The target was an Lrp/AsnC ligand binding domain-containing protein from Dactylosporangium darangshiense, possibly a single domain of it.

Target sequence: MTSSPATWAGDVQAVVLVRTVDPGAARLQRLLRRVPGVSAAWYLAGDADLLLLVSCQGLPELRRLITRLRIEGGATATTTHLVLRRLDAGADQAS

Starting nanobody, numbered sequentially rather than by an antibody scheme: QVQLQESGGGLVQAGGSLRLSCAASGRTSSSNPMGWFRQAPGKEREFVATIIRPLDITYYTDSVKGRFTISRDNAKNTVYLQMNSLKPDDTAVYYCAAARVILGSLDAPEQYDYWGQGTQVTVSS

Backbone model:
């Protein structure tokens, strides 16, 4: 194995659904500005309160992020969906 | 600390094309949303385009839709802006920018924590 710097290729990509009891997700918002791995977040209606877009260097980093969401971020539940690939190449042109 | 280095600027006639590159180094993360802003002399810095992982969601300012395409090469930690059908109004210094996370308006410069030095694009009529 070379000592070359890590590239973005091979990163673990996920959508993480989060439940929280914190008003306005205040602890979560503060955490998200301090940790690597989260690109953006949206509020949801329904069973989950937030959707996080996540990209990490590997599964250990993802596990640490999930732990921090629960311990520091006020998440009472998390559900992690690994992203495999985009569904329809034709639909990608609409953006 | 993240460092961003733009390249690919230059002089081009109206209707022409250029491809800008932004190489990221340092403590970069693939989760960093990355994009382009531009600034013409005497004007405010204007949002151009952003790409967000993991779904590679792209967003463009209205004046460049259909002409500019943002993309990413993860093997090289590089983001590109392909600029087609260039107009004199596109003349500006183009800045690459990256954010730790976007929580709010993605077109606001305040969301972006890291900036390149800029590359000049000049479109002659």
């Amino acid at each position: 194995m070379t000592s070359s710097p890590a590239t973005w290729a091979g990163d673990v990509q996920a959508v993480v659904l989060v439940r929280t009891v914190d008003p306005g997700a205040a602890r979560l918002q503060r955490l998200l500005r301090r940790v690597p791995g989260v690109s953006a977040a949206w509020y949801l209606a329904g069973d989950a309160d937030l959707l996080l877009l996540v990209s990490c260097q590997g599964l250990p980093e993802l596990r640490r992020l999930i732990t921090r969401l629960r311990i520091e971020g006020g998440a009472t539940a998390t559900t992690t969906h690994l992203v495999l690939r985009r569904l329809d190449a034709g639909a990608d042109q609409a953006s | 600390q993240v460092q961003l280095q733009e390249s690919g600027g230059g002089l081009v006639q109206a209707g022409g094309s250029l491809r800008l590159s932004c190489a990221a180094s340092g403590r970069t993360s693939s989760s960093n949303p990355m994009g382009w802003f531009r600034q013409a002399p005497g004007k405010e810095r204007e949002f151009v385009a952003t790409i967000i992982r993991p779904l590679d969601i792209t967003y463009y300012t209205d004046s460049v839709k259909g002409r500019f395409t943002i993309s990413r090469d993860n093997a090289k930690n590089t983001v590109y802006l392909q600029m087609n059908s260039l107009k004199p109004d596109d003349t500006a210094v183009y800045y690459c920018a990256a954010a730790r996370v976007i929580l709010g308006s993605l077109d606001a410069p305040e969301q972006y924590d890291y900036w390149g030095q800029g590359t000049q694009v000049t479109v002659s009529s």

All structures were modeled, and every effect on binding is a computed estimate that no experiment has tested.

## Candidate 1: I102->Y

With I102->Y in CDR3, the binder was predicted to hold the target far more loosely than its parent, the starting design. I102 had formed a backbone-to-backbone hydrogen bond with target strand residue S39. The mutant could not be placed reliably, but a bulky ring may have hindered the close approach that backbone pairing requires.

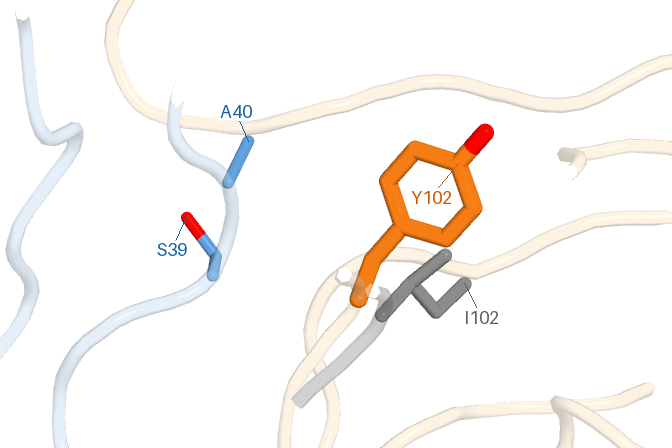
I102->Y beside target S39 and A40, with the old side chain gray, the new one orange and the target's residues blue. These views use one predicted model apiece and draw its polar contacts as dashes; the text counts only contacts that most of the models share.

## Candidate 2: L55->R

Compared with the parent, the binder carrying L55->R in CDR2 showed a large loss of predicted affinity. The leucine had rested against target L53 and V83. No dependable pose emerged for arginine, whose charge would presumably be a poor replacement for leucine on this hydrophobic patch.

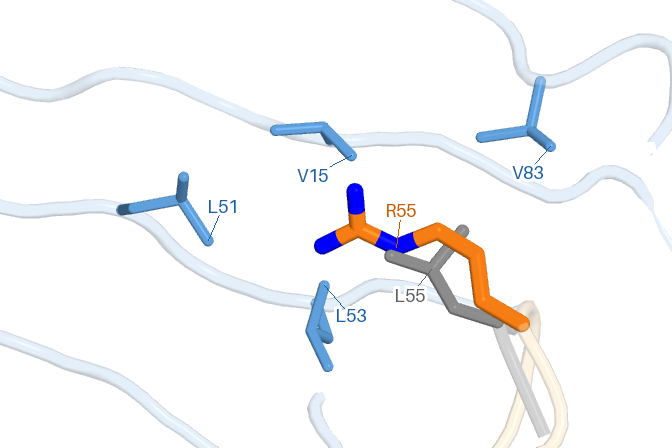
L55->R, laid onto the parent's pose, near target V15, L51, L53 and V83.

## Candidate 3: P54->V

There was reason to expect that P54->V in CDR2 strengthened binding. Valine kept the proline's contacts with target Q13, L53 and V54 and also reached target S55, perhaps because its branched side chain fitted the strand surface better. Binder I52 gained contact with target W42, while binder A24 and M34 left target W8 and binder R53 lost its backbone hydrogen bond to target S39. This candidate became the parent.

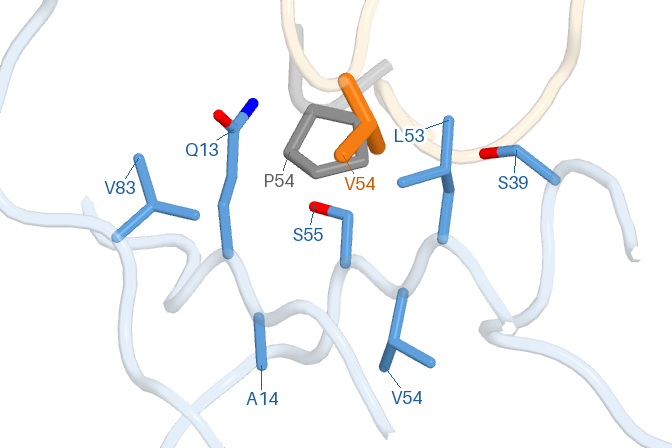
P54->V among target Q13, L53, V54, S55 and their neighbors.

## Candidate 4: S31->Y

The CDR1 mutation S31->Y gave a binder modeled as attaching much more loosely. The serine had nestled against target G37 and S55, with its backbone hydrogen-bonded to target S39. The mutant's position was uncertain, though so close a fit plausibly left no room for tyrosine.

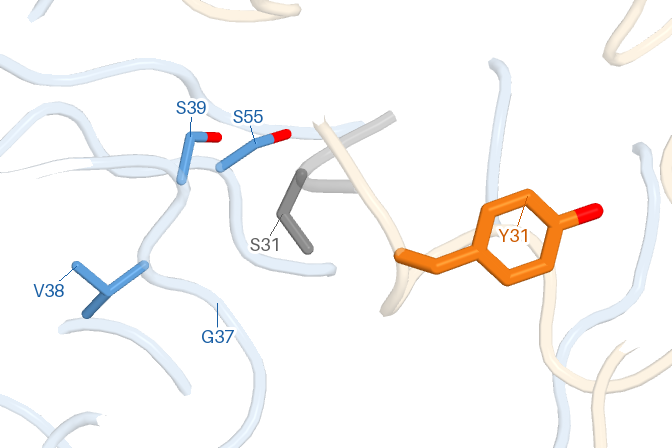
S31->Y, laid onto the parent's pose, beside target G37, V38, S39 and S55.

## Candidate 5: I52->L

Relative to the parent, I52->L in CDR2 brought essentially no change in computed affinity. Leucine lay against target W42 just as isoleucine had, suggesting that either hydrophobic shape suited this spot. The parent was retained.

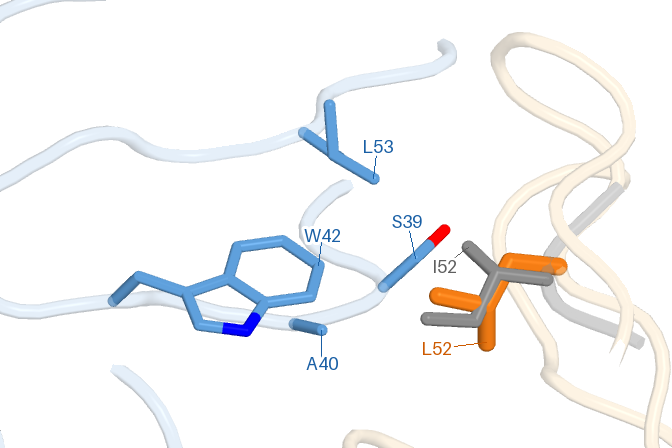
I52->L near target S39, A40, W42 and L53.

## Candidate 6: S31->N

S31->N was expected to make binding much weaker. Asparagine preserved the serine's contacts with target G37, S39 and S55 and added a hydrogen bond to the S55 backbone, while binder L103 reached target Q29. However, binder S30 lost its hydrogen bond to target S55, and binder V54 lost contact with that residue too. The larger side chain may have made its new bond at its neighbors' expense.

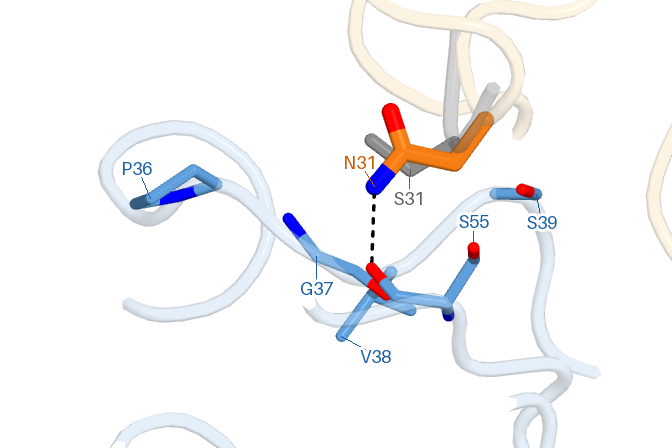
S31->N beside target P36, G37, V38, S39 and S55.

## Candidate 7: P33->Q

With P33->Q in CDR1, the predicted grip on the target was far looser. Proline had sat against target S39, and the glutamine variant had no trustworthy pose. A long, flexible polar side chain may have sacrificed both the compact contact and the backbone restraint that proline supplied.

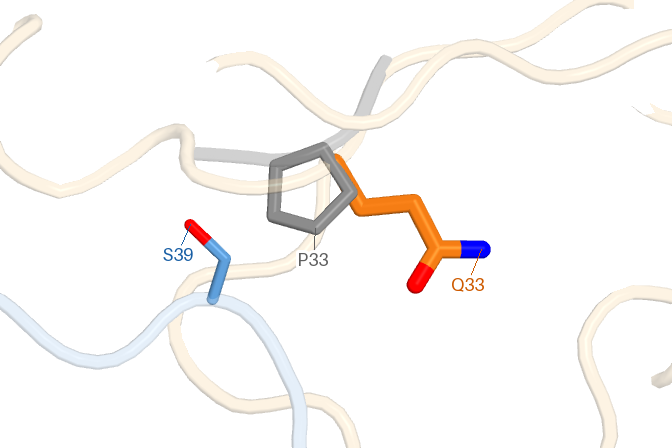
P33->Q, laid onto the parent's pose, beside target S39.

## Candidate 8: D56->S

Against the parent, the binder carrying D56->S in CDR2 showed a gain in predicted affinity. Aspartate had formed a salt bridge with target R86, which serine only grazed. Binder A24 returned to target W8, and binder T28 both leaned on W8 and hydrogen-bonded to it. Meanwhile, binder S30 lost its hydrogen bond to target D11, and binder I52 left target W42.

The local contacts did not explain the gain, although the better hold on W8 may have outweighed the salt bridge. This candidate became the parent.

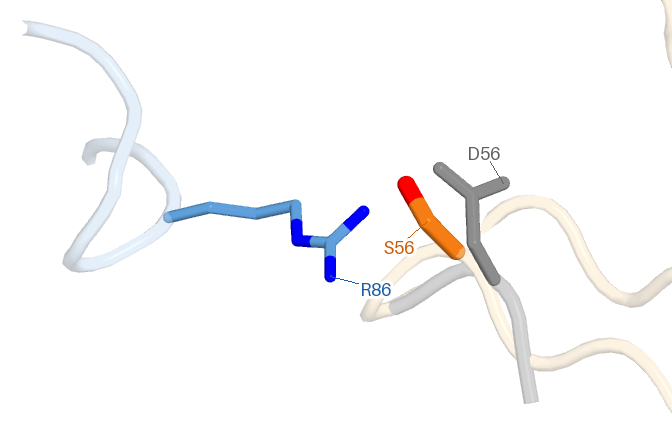
D56->S beside target R86.

## Candidate 9: R53->E

The models gave reason to expect much weaker binding from R53->E in CDR2. Arginine had formed a salt bridge with target D11 and touched target Q13. The mutant could not be positioned with confidence, but reversing the charge probably turned attraction to D11 into repulsion.

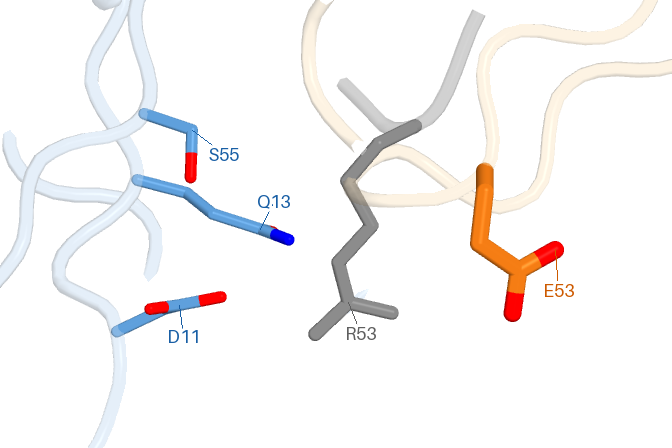
R53->E near target D11, Q13 and S55.

## Candidate 10: I52->R

The binder with I52->R was predicted to bind far more loosely. In this parent, isoleucine only brushed target S39, A40 and L53, and arginine yielded no reliable pose. Since leucine had been tolerated earlier, the likely difficulty was fitting a long, charged group into largely nonpolar surroundings.

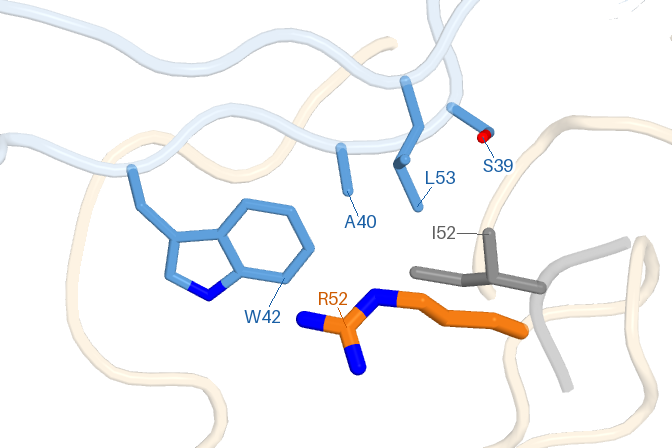
I52->R near target S39, A40, W42 and L53.

## Candidate 11: V54->A

In comparison to the parent, V54->A caused a steep drop in computed affinity. Valine had pressed against target L53, V54 and S55, whereas alanine merely skimmed target Q13, S39 and S55. Binder S30 regained its hydrogen bond to target D11 but lost its packing there, and binder T28 let go of target W8. Alanine was apparently too small for a space that proline had filled adequately and valine better.

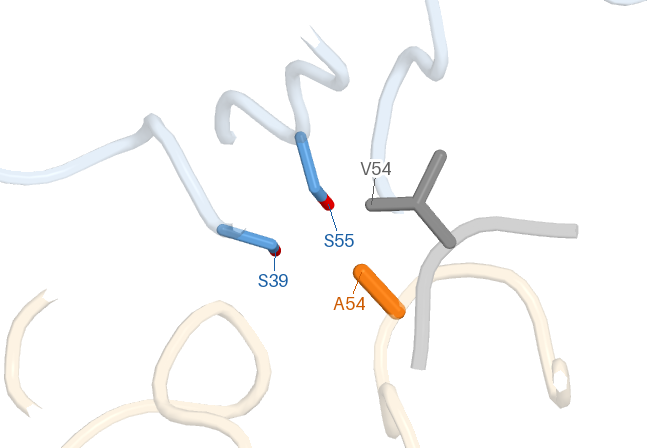
V54->A near target S39 and S55, with the old binder laid onto the new pose.

## Candidate 12: L55->S

L55->S could be expected to weaken binding greatly. Leucine had contacted target V83 while its backbone hydrogen-bonded to target Q13. The serine variant's placement was unresolved. With both a small polar residue and a long charged one faring badly, this position seemed to need nonpolar bulk.

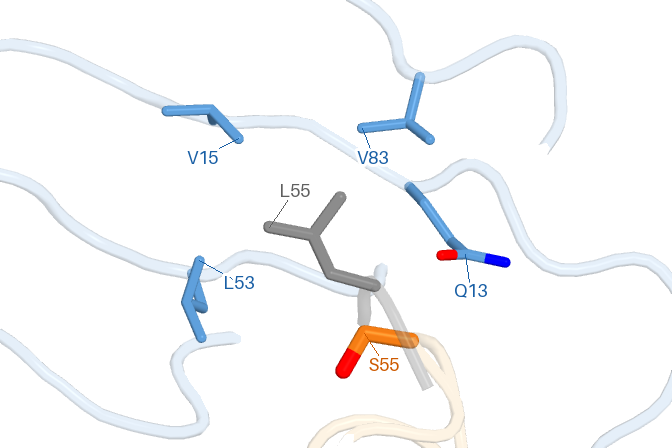
L55->S, laid onto the parent's pose, near target Q13, V15, L53 and V83.

## Candidate 13: S31->T

Carrying S31->T, the binder was modeled as holding the target much less tightly. Serine had fitted against target G37 and S55, hydrogen-bonding to the G37 backbone and, through its own backbone, to target S39. Threonine keeps the hydroxyl, yet it gave no convincing pose. Together with tyrosine and asparagine, it suggested a site too tight for even one extra methyl group.

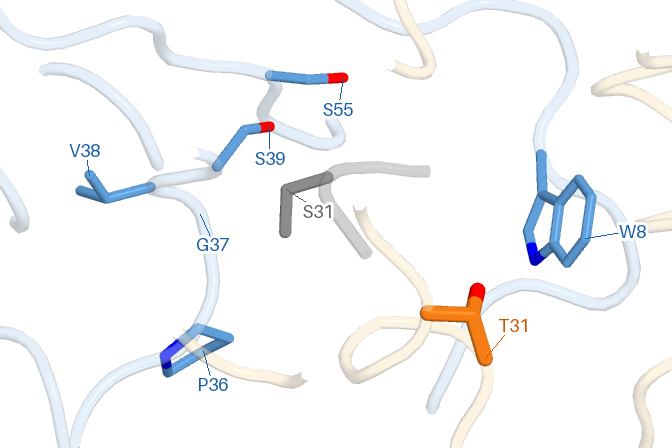
S31->T, laid onto the parent's pose, with target G37, S39, S55 and nearby residues.

## Candidate 14: I57->G

Set beside the parent, the binder carrying I57->G in CDR2 showed a loss of predicted affinity. Isoleucine had lightly touched target W42 and L53. Glycine made no lasting contact, although binder S30 recovered its hydrogen bond to target D11. The cost may have come from losing a little hydrophobic cover or from a more flexible loop.

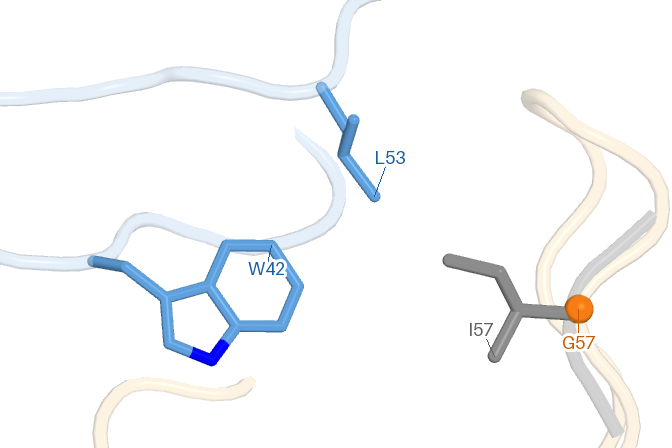
I57->G near target W42 and L53.

## Candidate 15: S29->F

There were grounds to expect stronger binding from S29->F in CDR1. Serine had scarcely reached target W8 and S55, whereas phenylalanine lay across target loop residues S3, S4, P5 and P36. Binder R27 also gained a hydrogen bond to the backbone of target T2, and framework N74 gained packing with target A9. Aromatic rings pair well with prolines, and this one probably helped secure the target's N-terminal segment. This candidate became the parent.

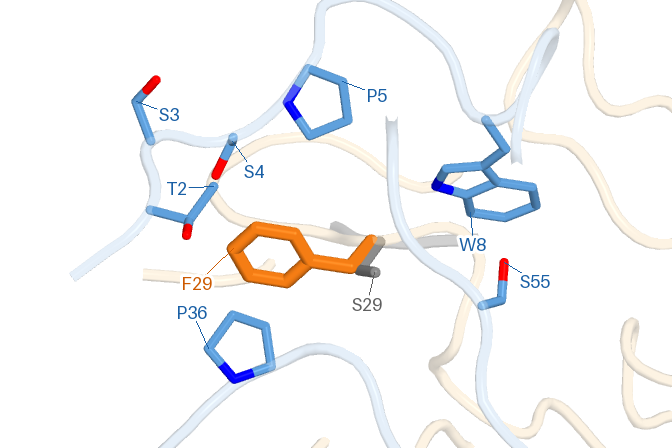
S29->F with target S3, S4, P5, P36 and surrounding residues.

## Candidate 16: L103->Y

L103->Y in CDR3 left the binder with a far looser predicted hold. Tyrosine retained the leucine's contacts with target helix residues Q29, L32 and R33, reached target A41 and hydrogen-bonded to the Q29 backbone. Binder V101 gained contact with target A40, and binder D113 formed a salt bridge with target R33.

However, binder R100 came close to the like charge of R33, binder R27 lost its bond to target T2, and binder F29 slipped off target S3 and S4. Accommodating the larger ring may have shifted the binder at the expense of CDR1.

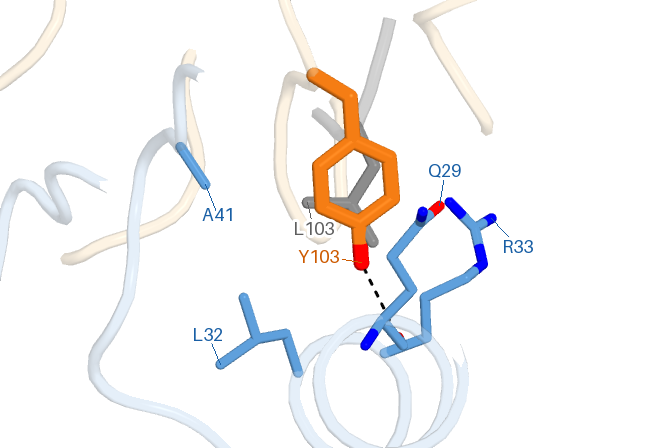
L103->Y against target Q29, L32, R33 and A41.

## Candidate 17: R100->N

Compared with the parent, the binder bearing R100->N in CDR3 showed about the same computed affinity. Arginine had hydrogen-bonded to the backbone of target R33, while asparagine only glanced against target R33 and V38. That bond apparently contributed little, or its loss was offset by removing a positive charge near R33. The mutation was not kept.

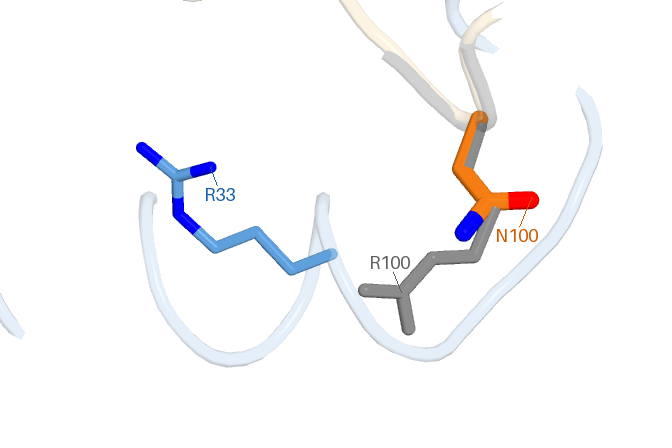
R100->N beside target R33.

## Candidate 18: G26->P

G26->P in CDR1 was expected to make binding far weaker. Glycine had been in only marginal contact with target S4, and proline had no steady partner. Nearby, binder A24 left target W8, binder T28 lost its hydrogen bond to W8, and binder R27 lost its bond to target T2. Proline's restricted backbone probably reshaped the start of the loop.

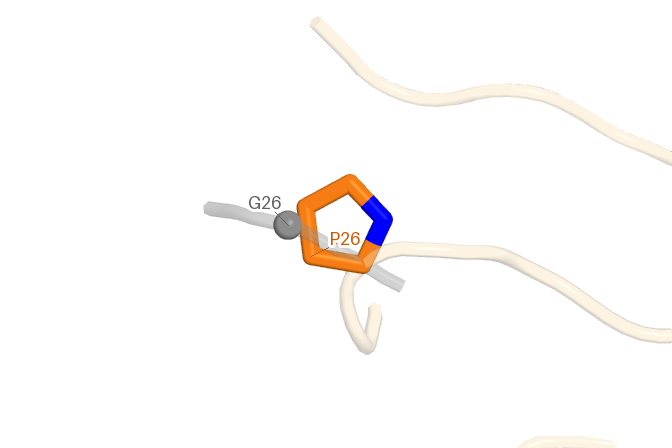
G26->P, with no target residue close enough to be drawn.

## Candidate 19: S30->W

With S30->W in CDR1, the binder was predicted to attach much more loosely. Serine had touched target W8 and D11 and hydrogen-bonded to target S55; tryptophan lay against target D11 and Q57 instead. Binder L55 regained contact with target L53, but binder A24 left W8, and binder R27 and T28 lost their hydrogen bonds to target T2 and W8, respectively. The large ring seemed to push CDR1 away from the target's N-terminal segment.

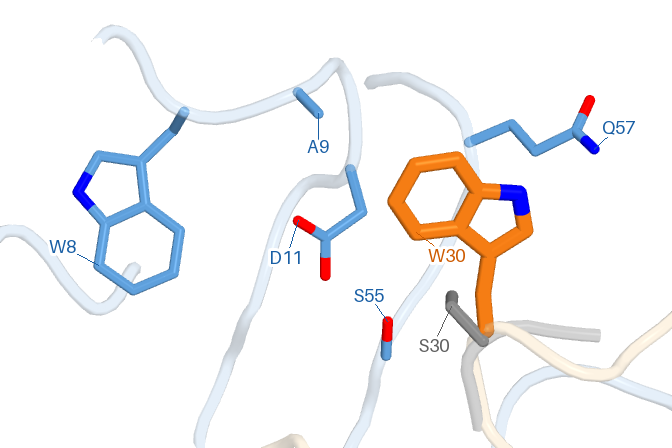
S30->W near target W8, A9, D11, S55 and Q57.

## What the predictions favored

The best design was candidate 15, which combined P54->V, D56->S and S29->F. Its interface was modeled with confidence, and its predicted binding was far stronger than that of the starting nanobody.

Final sequence: QVQLQESGGGLVQAGGSLRLSCAASGRTFSSNPMGWFRQAPGKEREFVATIIRVLSITYYTDSVKGRFTISRDNAKNTVYLQMNSLKPDDTAVYYCAAARVILGSLDAPEQYDYWGQGTQVTVSS

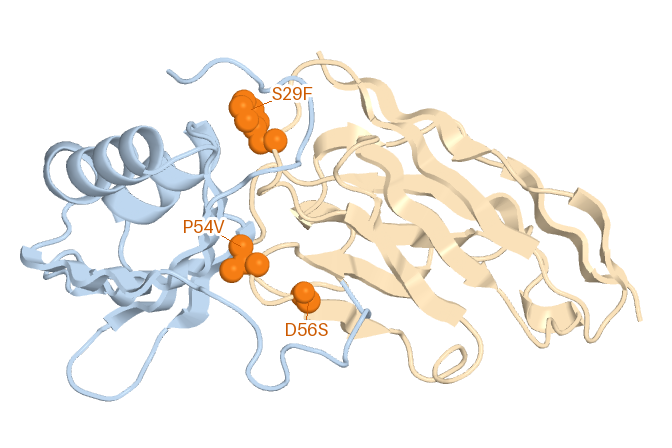
The whole final complex, with the target pale blue, the binder pale orange and the side chains that differ from the start shown as orange spheres.

The predictions favored a binder that enclosed target W8, here with CDR1 residues T28, S30 and M34 and framework residues A24, R72, N74, N77 and V79. Those framework positions were never varied, so their importance was inferred from contacts alone. Within CDR1, the preferred residues were flexible glycine at 26, aromatic phenylalanine at 29 against target P5 and P36, small serines at 30 and 31, and proline at 33.

Along the target's strands, the models favored binder valine at 54 and leucine at 55, with aliphatic residues at 52 and 57. They preferred positively charged binder R53 opposite target D11, and serine over aspartate at binder position 56. In CDR3, isoleucine at 102 paired its backbone with target S39, and leucine at 103 suited the target's helix, while position 100 accepted either arginine or asparagine.

The changes to avoid, by these predictions, were added bulk at binder positions 30, 31, 33, 102 and 103, lost hydrophobic bulk at 54, 55 and 57, arginine at 52 or 55, negative charge at 53 and proline at 26. A new hydrogen bond or salt bridge was not enough when it disturbed the fit around it.